The starting design is a 91-residue minibinder that sits against GTP cyclohydrolase 1 from Saccharolobus islandicus, pairing its first strand edge to edge with a strand of the target. Every structure here comes from a model, and every effect on binding is computed from those structures rather than measured.

Target sequence: MQKTELDDQKLVEEIARRIREILELLGENPEREGLKETPERVAKALLEMTSGLRTPPPQIKVFSLGEDGEVYEKNQIVLIKDVNFSSLCEHHMLPIIGKIHVAYIVSNSGKVAGFSKIIRIVNYYSSRLQIQERLVEQIADAIMNSEIKPKGVMVIGNAIHMCSYVRGVKDKEAKLVSVAYRGLFKTNRALQNHVFRLLDNANKVNLL

Starting binder sequence: GEEELEEEVKEVALKVVEAMMEKENYEVKEPFSLVFPVLKDPDDEDFYASVEIKLEPGEVDFYVYLEGDEVSLEELLEALKKLLEIVEKSN

Structure prediction before any mutation:
């Protein structure tokens, strides 16, 4: 029996009540037609965007890519590229929106993740109050410590922070790039550069 | 001829995509790409051909990254067939 067995509806109601109070403090009338449902909608949205605080991390199911040494002899890279993510910046609770790329080096055992599991890990850690640097580090650790047992992990985040877009400096074009390195990616610059080349579309040819 | 080889490359590539989608049993809701090395030069630590499979809701695109001028369609076909065997065996 989990410690937090509160009904999701009860959580929505409690949060909505506080949001109503916040609206009043901001100088709004929460009874006006456009705001009557706002406290409940905000509560539901906040609970959705922070679901990674209350749920266990997804399991990373692995497959074997054949017998040892059959395809992967040395430092093969698997890359899941252009994963959309959104998160909530912990400084102001405003959105972080961007792309995450996940690369890992296949071990000699040839184990790879079910591809959707990598996306689920990205979404899990994104569904929290975050800073982008911590987000990419947490994703890298989850994959490094998984049943994949990779020789290395490299996670790249490239995102716009809405706090910079709509307040503060109001820089609409600024993007923050964060990179986490684990294992062989920490010490092998050629492997790092290979990932960056795979992210660069300049040499891409469409056969289909 | 070369036209027949190009058609076979496309056919095998599509089979790889179908096998990967069936193995994942995954409904694509937002776009992403999988990049997978398919050729390597035994004398070079870098891979000189990788395949990108771009998945979108209801659509799949297939690209090859060529890092050298000497990748032949025969080499690519052989690498794709090997990948297909591996994906099909991994159940």
């Amino acid at each position: 029996m989990q410690k937090t067995e509160l009904d999701d509806q009860k959580l929505v109601e409690e949060i909505a009540r506080r949001i109503r109070e916040i609206l009043e403090l901001l100088g709004e009338n929460p009874e006006r037609e456009g705001l009557k449902e706002t406290p409940e909608r905000v509560a539901k949205a906040l609970l959705e965007m922070t679901s990674g605080l209350r749920t266990p991390p997804p399991q990373i199911k692995v497959f074997s890519l054949g017998e040892d040494g059959e395809v992967y002899e040395k430092n093969q890279i698997v890359l899941i590229k252009d994963v959309n993510f959104s998160s909530l910046c912990e400084h102001h609770m405003l959105p972080i929106i961007g792309k995450i790329h996940v690369a890992y080096i296949v071990s000699n055992s040839g184990k790879v993740a079910g591809f959707s599991k990598i996306i689920r890990i990205v979404n899990y850690y994104s569904s929290r109050l975050q800073i982008q640097e911590r987000l990419v580090e947490q994703i890298a650790d989850a994959i490094m410590n998984s049943e994949i047992k990779p020789k290395g992990v490299m996670v790249i985040g490239n995102a716009i922070h809405m706090c910079s877009y709509v307040r503060g400096v109001k820089d609409k074009e600024a993007k923050l790039v964060s990179v986490a390195y684990r294992g062989l990616f920490k010490t092998n610059r050629a492997l790092q550069n290979h990932v960056f080349r795979l992210l660069d579309n300049a040499n891409k040819v469409n056969l289909l | 001829g070369e036209e027949e080889l190009e058609e076979e490359v496309k056919e095998v590539a599509l089979k790889v995509v179908e096998a990967m989608m069936e193995k994942e049993n995954y409904e694509v809701k937002e776009p992403f790409s999988l990049v997978f090395p398919v050729l390597k030069d035994p004398d070079d630590e870098d891979f000189y051909a990788s395949v990108e499979i771009k998945l979108e809701p209801g659509e799949v695109d297939f690209y090859v990254y060529l890092e050298g001028d000497e990748v032949s369609l025969e080499e690519l076909l052989e690498a794709l067939k090997k990948l297909l065997e591996i994906v099909e065996k991994s159940n």

Binder residues S33 and V35 make backbone hydrogen bonds to the target's K81 and L79. Nearby, the binder's M20, F32 and L34 cover a hydrophobic patch formed by target I80, F115 and I119, while binder E24 hydrogen-bonds to target F115 and S116. The binder's second strand offers E52 to lysines on the target, its third strand runs along the target's C-terminal tail, and the end of its second helix rests by target F63 and L65. Each round makes a substitution in the best design so far and is judged against that design.

What does F62V do in the binder's third strand, where the phenylalanine rests on target L208? The predicted effect is probably negative, and the starting design stays. The variant cannot be placed on the target with confidence, so there are no reliable contacts to explain the result.

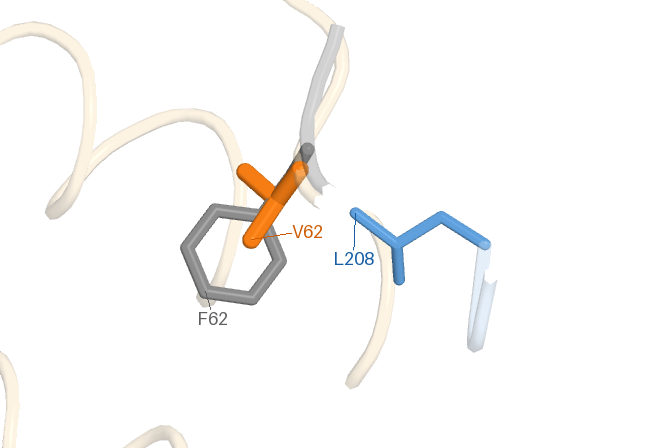
F62V beside target L208, with the old side chain in gray, the new one in orange and the target's residues in blue. Here and below, any dashes link polar atoms that lie close in one sampled model; the text goes by what most predictions agree on, which may be fewer bonds.

What if F62S instead puts a small polar side chain in place of the ring on target L208? The change is computed to be about neutral and is not kept. Serine still touches L208, and binder V9 picks up target L207, which suggests that this position does not require an aromatic ring.

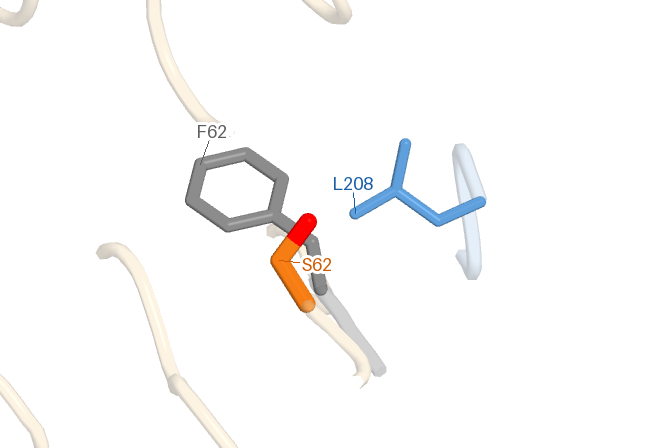
F62S shown with target L208.

How does E52W fare in the second strand, where the glutamate forms salt bridges with target K81 and K204 but also lies near the like charge of target D82? It is predicted to destabilize the complex, so E52 stays. No dependable binding arrangement emerges. Losing the charge pairing may outweigh any relief from repulsion in this design, though the bulk of tryptophan could also contribute.

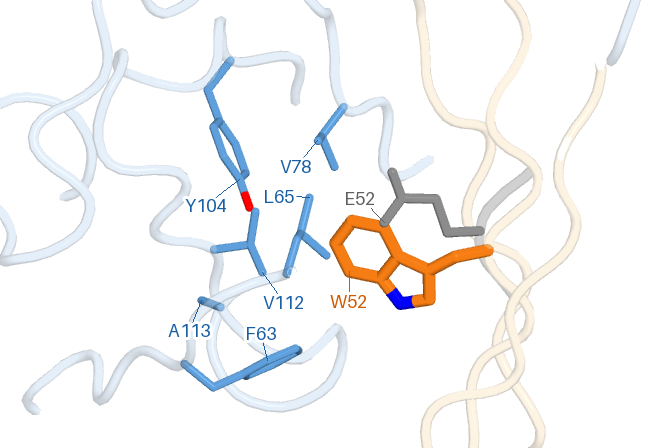
E52W, with the old binder laid onto the new pose, shown with target F63, L65, V78, Y104, V112 and A113.

What happens when F32D brings a charge to the first strand, replacing a ring that leans on target I119? The substitution is predicted to diminish binding and is dropped. The binder's placement becomes uncertain. A likely reason is that aspartate is costly to withdraw from water and cannot cover a hydrophobic surface as phenylalanine does.

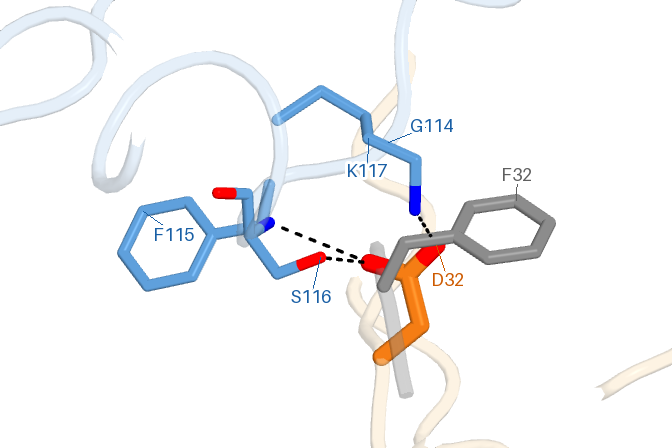
F32D, with the old binder laid onto the new pose, shown with target G114, F115, S116 and K117.

What comes of K40A, which shortens a lysine that only grazes target Q76 from the loop after the first strand? The predicted effect is positive, and this becomes the best design so far. Alanine just brushes target H194. Elsewhere, the backbone of binder E45 gains a hydrogen bond to target R197, while binder M20 and P37 lose their packing on target F115 and Q76, respectively. Since alanine touches so little, the benefit may come from how the surrounding loop settles.

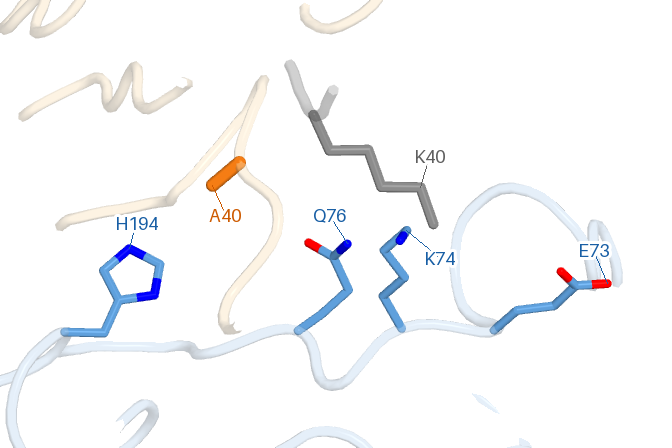
K40A shown with target E73, K74, Q76 and H194.

With K40A in place, what does E52L do to a design whose glutamate pairs with target K81 and K204? It is computed to be unfavorable and is set aside. The model gives no trustworthy placement for this variant. Leucine is much smaller than tryptophan, so the two results together point toward lost charge pairing, more than bulk, as the cost in these designs.

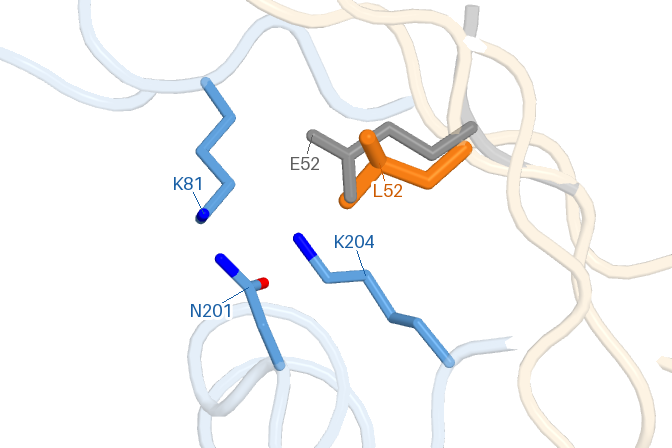
E52L shown with target K81, N201 and K204.

Does it matter if S33T adds a methyl group to the first-strand serine, which touches target K81 and bonds to it backbone to backbone? The predicted effect is probably negative, and serine is retained. Threonine preserves those contacts, but the binder shifts: its E27 reaches target S116 and R120, while its E24 loses contact with target G114 and the hydrogen bond to the F115 backbone. Threonine generally suits strands, so any cost may lie in this wider rearrangement.

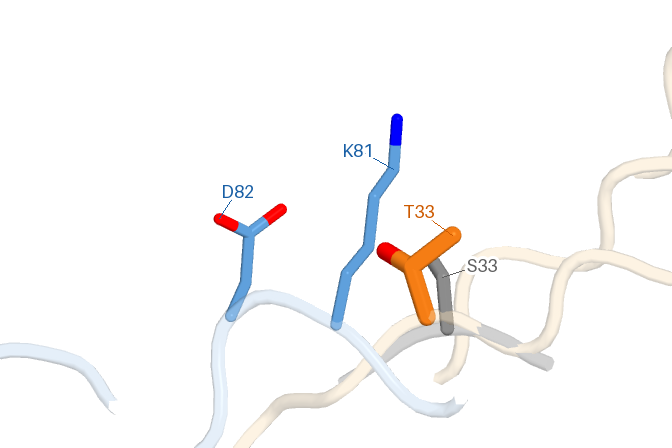
S33T shown with target K81 and D82.

What follows from Y48I in the second strand, where the tyrosine lies against H194, R197 and L198 of a target helix? Predicted binding is about unchanged, and the substitution is not carried forward. Isoleucine has no consistent contact with the target. New contacts elsewhere, including binder F36 with target V78 and the binder D44 backbone with target H194, may make up for the missing ring.

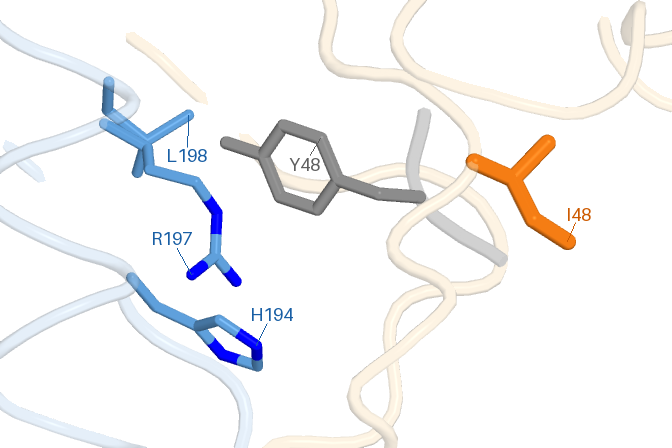
Y48I shown with target H194, R197 and L198.

How does F62V behave alongside K40A, where the phenylalanine touches target L207 and L208 and shares a backbone hydrogen bond with L207? It is predicted to boost binding slightly, so the best design so far now carries K40A and F62V. Valine keeps only the contact with L208, which does not explain the gain. The same substitution was probably unfavorable in the starting design, so its effect appears to depend on the rest of the binder.

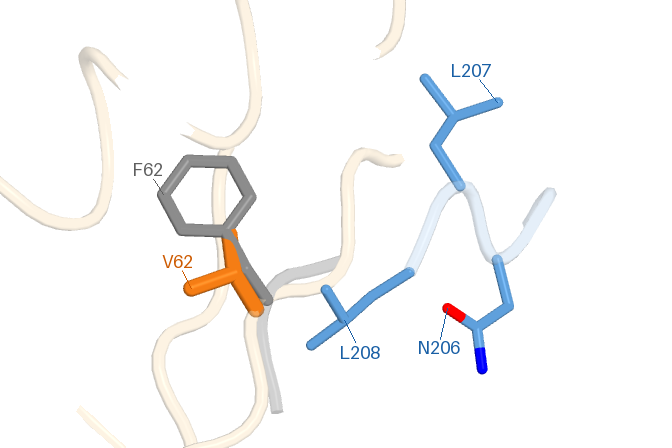
F62V shown with target N206, L207 and L208.

What is the effect of P42F, which puts an aromatic side chain where a loop proline meets target L191 and H194? It is predicted to destabilize the complex, and proline stays. Phenylalanine keeps H194 and reaches target N75, Q76 and I77, but leaves L191, and the backbone of binder P37 loses its hydrogen bond to target Q76. Proline may hold the loop in a shape that matters more than the extra surface a large ring can touch.

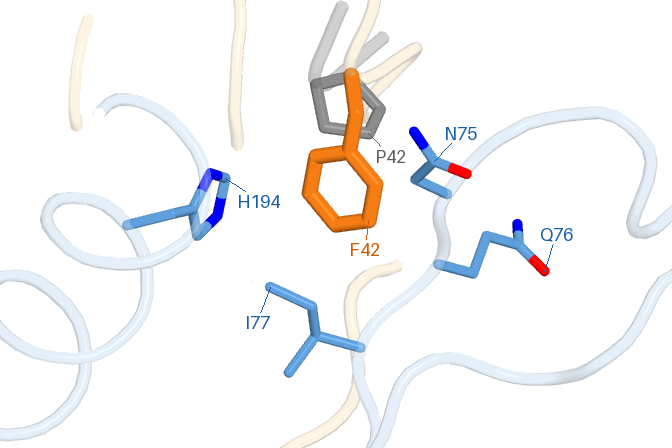
P42F, with the old binder laid onto the new pose, shown with target N75, Q76, I77 and H194.

What about P37A in the first strand, where the proline touches target I77 and L198 and its backbone accepts a hydrogen bond from target Q76? It is predicted to boost binding greatly, and it joins K40A and F62V in the best design so far. Alanine keeps the L198 contact and forms a backbone-to-backbone hydrogen bond with I77. The binder shifts, bringing its M20 onto target F63 and F115 and its F36 onto target V78, while its K10 leaves the target's tail. Proline lacks the amide hydrogen that strand pairing uses, so alanine probably helps by letting the paired strands extend further.

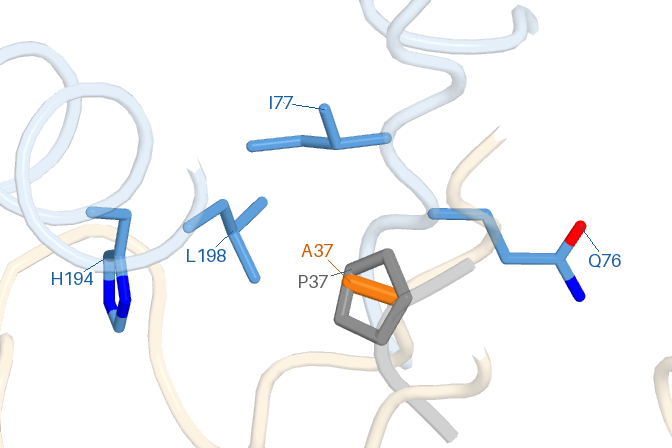
P37A shown with target Q76, I77, H194 and L198.

How does the design respond to D46Y, at a loop aspartate that forms a salt bridge with target R197? The predicted effect is neutral, and aspartate remains. Tyrosine lies against target N193 and R197, while binder P42 and D43 lose contacts nearby. The new packing may roughly repay what is given up.

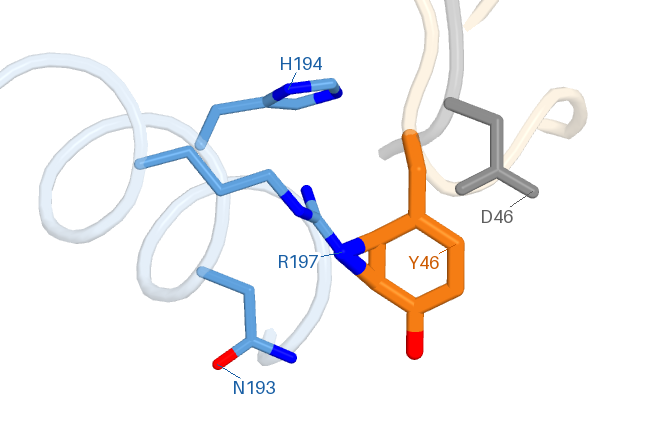
D46Y shown with target N193, H194 and R197.

What does E52L do now that the glutamate's salt bridge is with target K81 alone? It is computed to make little difference and is not adopted. Leucine only skims target N201, and binder Y65 gains contact with target A202. The same substitution was unfavorable before F62V and P37A, so one plausible reading is that the longer strand pairing leaves the binder less dependent on this charge.

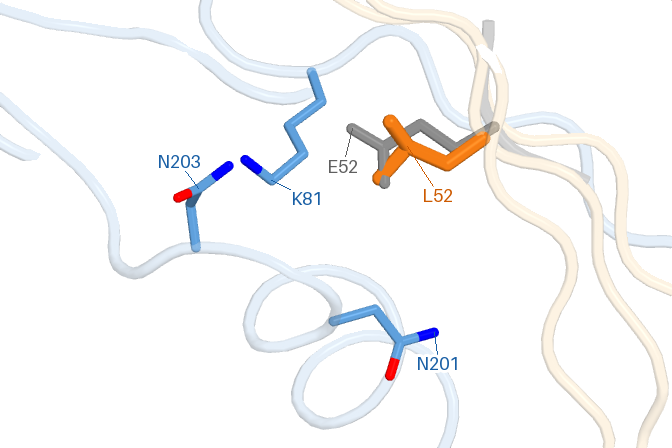
E52L shown with target K81, N201 and N203.

What does L83Y bring to the second helix, where the leucine sits against target V112? The predicted stability of the complex is about the same, so leucine stays. Tyrosine holds on to V112 and adds a hydrogen bond to target Q76. The site seems to have room for it, but a new hydrogen bond may gain little when it replaces bonds to water.

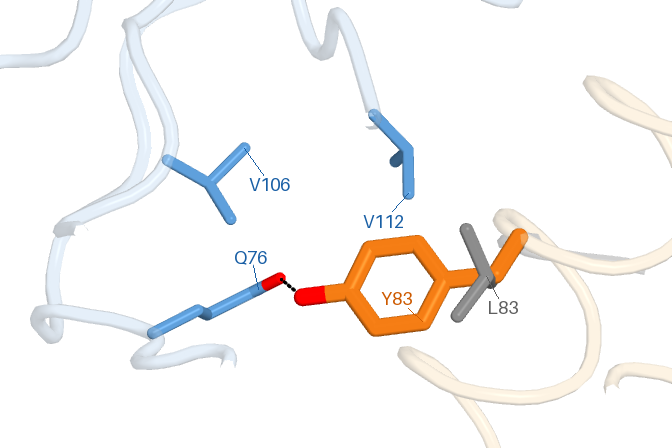
L83Y shown with target Q76, V106 and V112.

One turn along that helix, how does V87M fare where the valine touches target F63? It is computed to be neither favorable nor unfavorable, and valine is kept. Methionine meets the same ring, while binder M20 loses its own contact with it. Either hydrophobic side chain appears adequate here, with no evident reward for extra length.

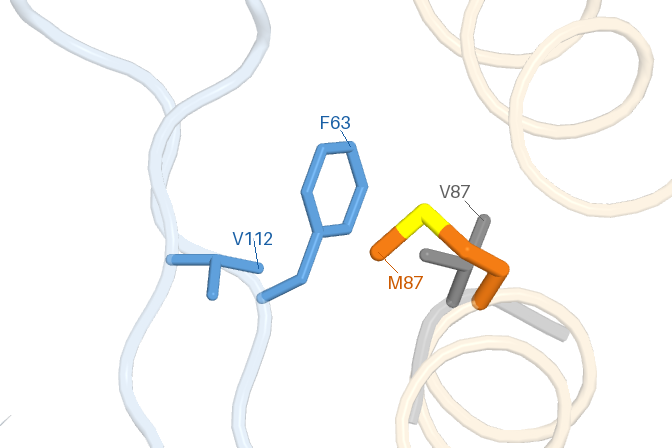
V87M shown with target F63 and V112.

What happens when D46Q removes the charge from the loop aspartate paired with target R197? Predicted binding hardly moves, and the best design so far stands. Glutamine gives up the salt bridge and makes only glancing contact with target H194. Together with the tyrosine result, this suggests that the salt bridge adds little on balance.

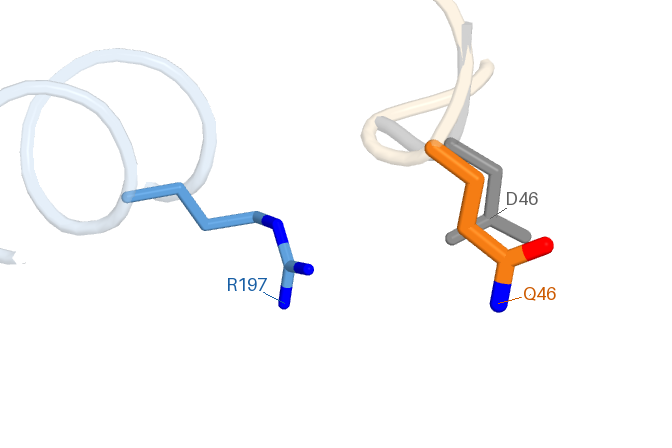
D46Q shown with target R197.

What is the result of L34I, which moves the branch point of a first-strand side chain nestled against target I80 and F115? The predicted effect is again neutral, and leucine is retained. Isoleucine touches the same residues. Binder V17 gains contact with target F115, while binder E24 loses its hydrogen bonds to the backbone of target F115 and S116. The patch seems to accept either hydrophobic shape.

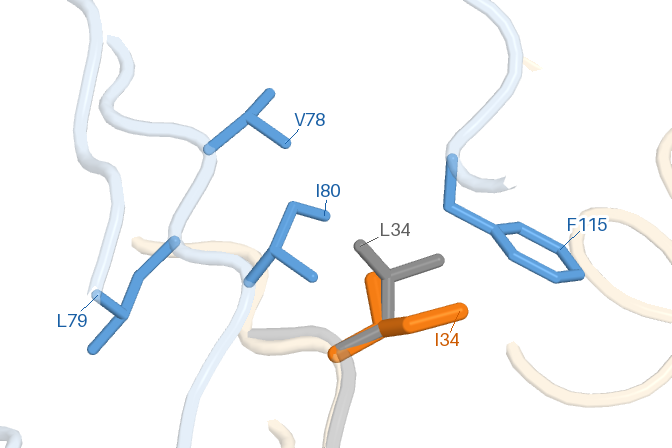
L34I shown with target V78, L79, I80 and F115.

The best design overall carries P37A, K40A and F62V. It is computed to be far more favorable than the start, and its interface is modelled with confidence.

Final binder sequence: GEEELEEEVKEVALKVVEAMMEKENYEVKEPFSLVFAVLADPDDEDFYASVEIKLEPGEVDVYVYLEGDEVSLEELLEALKKLLEIVEKSN

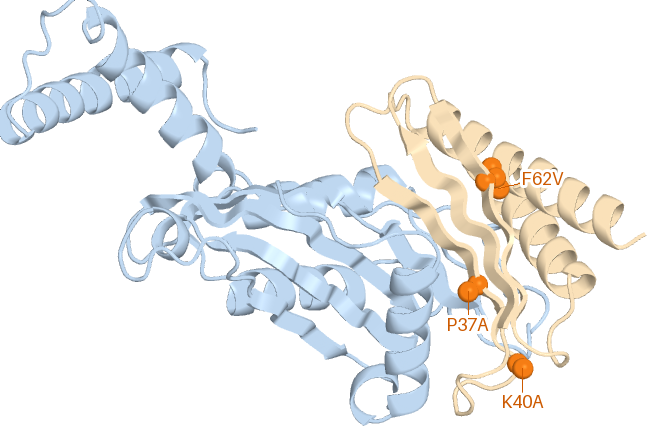
The whole final complex, with the target in pale blue, the binder in pale orange and the side chains that differ from the start as orange spheres.

The predictions favor, above all, a binder with a long paired edge strand. Binder S33, V35, A37 and L39 bond through their backbones to target K81, L79, I77 and N75, respectively. Position 37 does far better as alanine, which can donate a backbone hydrogen bond, than as proline, and serine is probably preferable to threonine at 33.

Beside that strand, the predictions favor hydrophobic cover for target I80, F115 and I119, with phenylalanine at binder position 32 and leucine or isoleucine at 34. In the final model, binder M20, I86 and V87 gather around target F63, and binder E24 hydrogen-bonds to the start of the target helix at F115 and S116. Of those helical binder positions, only 87 is varied here, and it accepts methionine too.

In the binder loop facing the target helix around H194, the predictions favor alanine over lysine at 40 and proline over phenylalanine at 42. Binder positions 46, 48 and 83 tolerate the alternatives tried, and valine at 62 offers only a small advantage that depends on context. Glutamate is the safest choice at binder position 52, opposite target K81. The changes to avoid are an acidic side chain at 32, a proline that interrupts the paired strand, a bulky ring at 42, and a hydrophobic residue at 52 while the strand pairing is still short.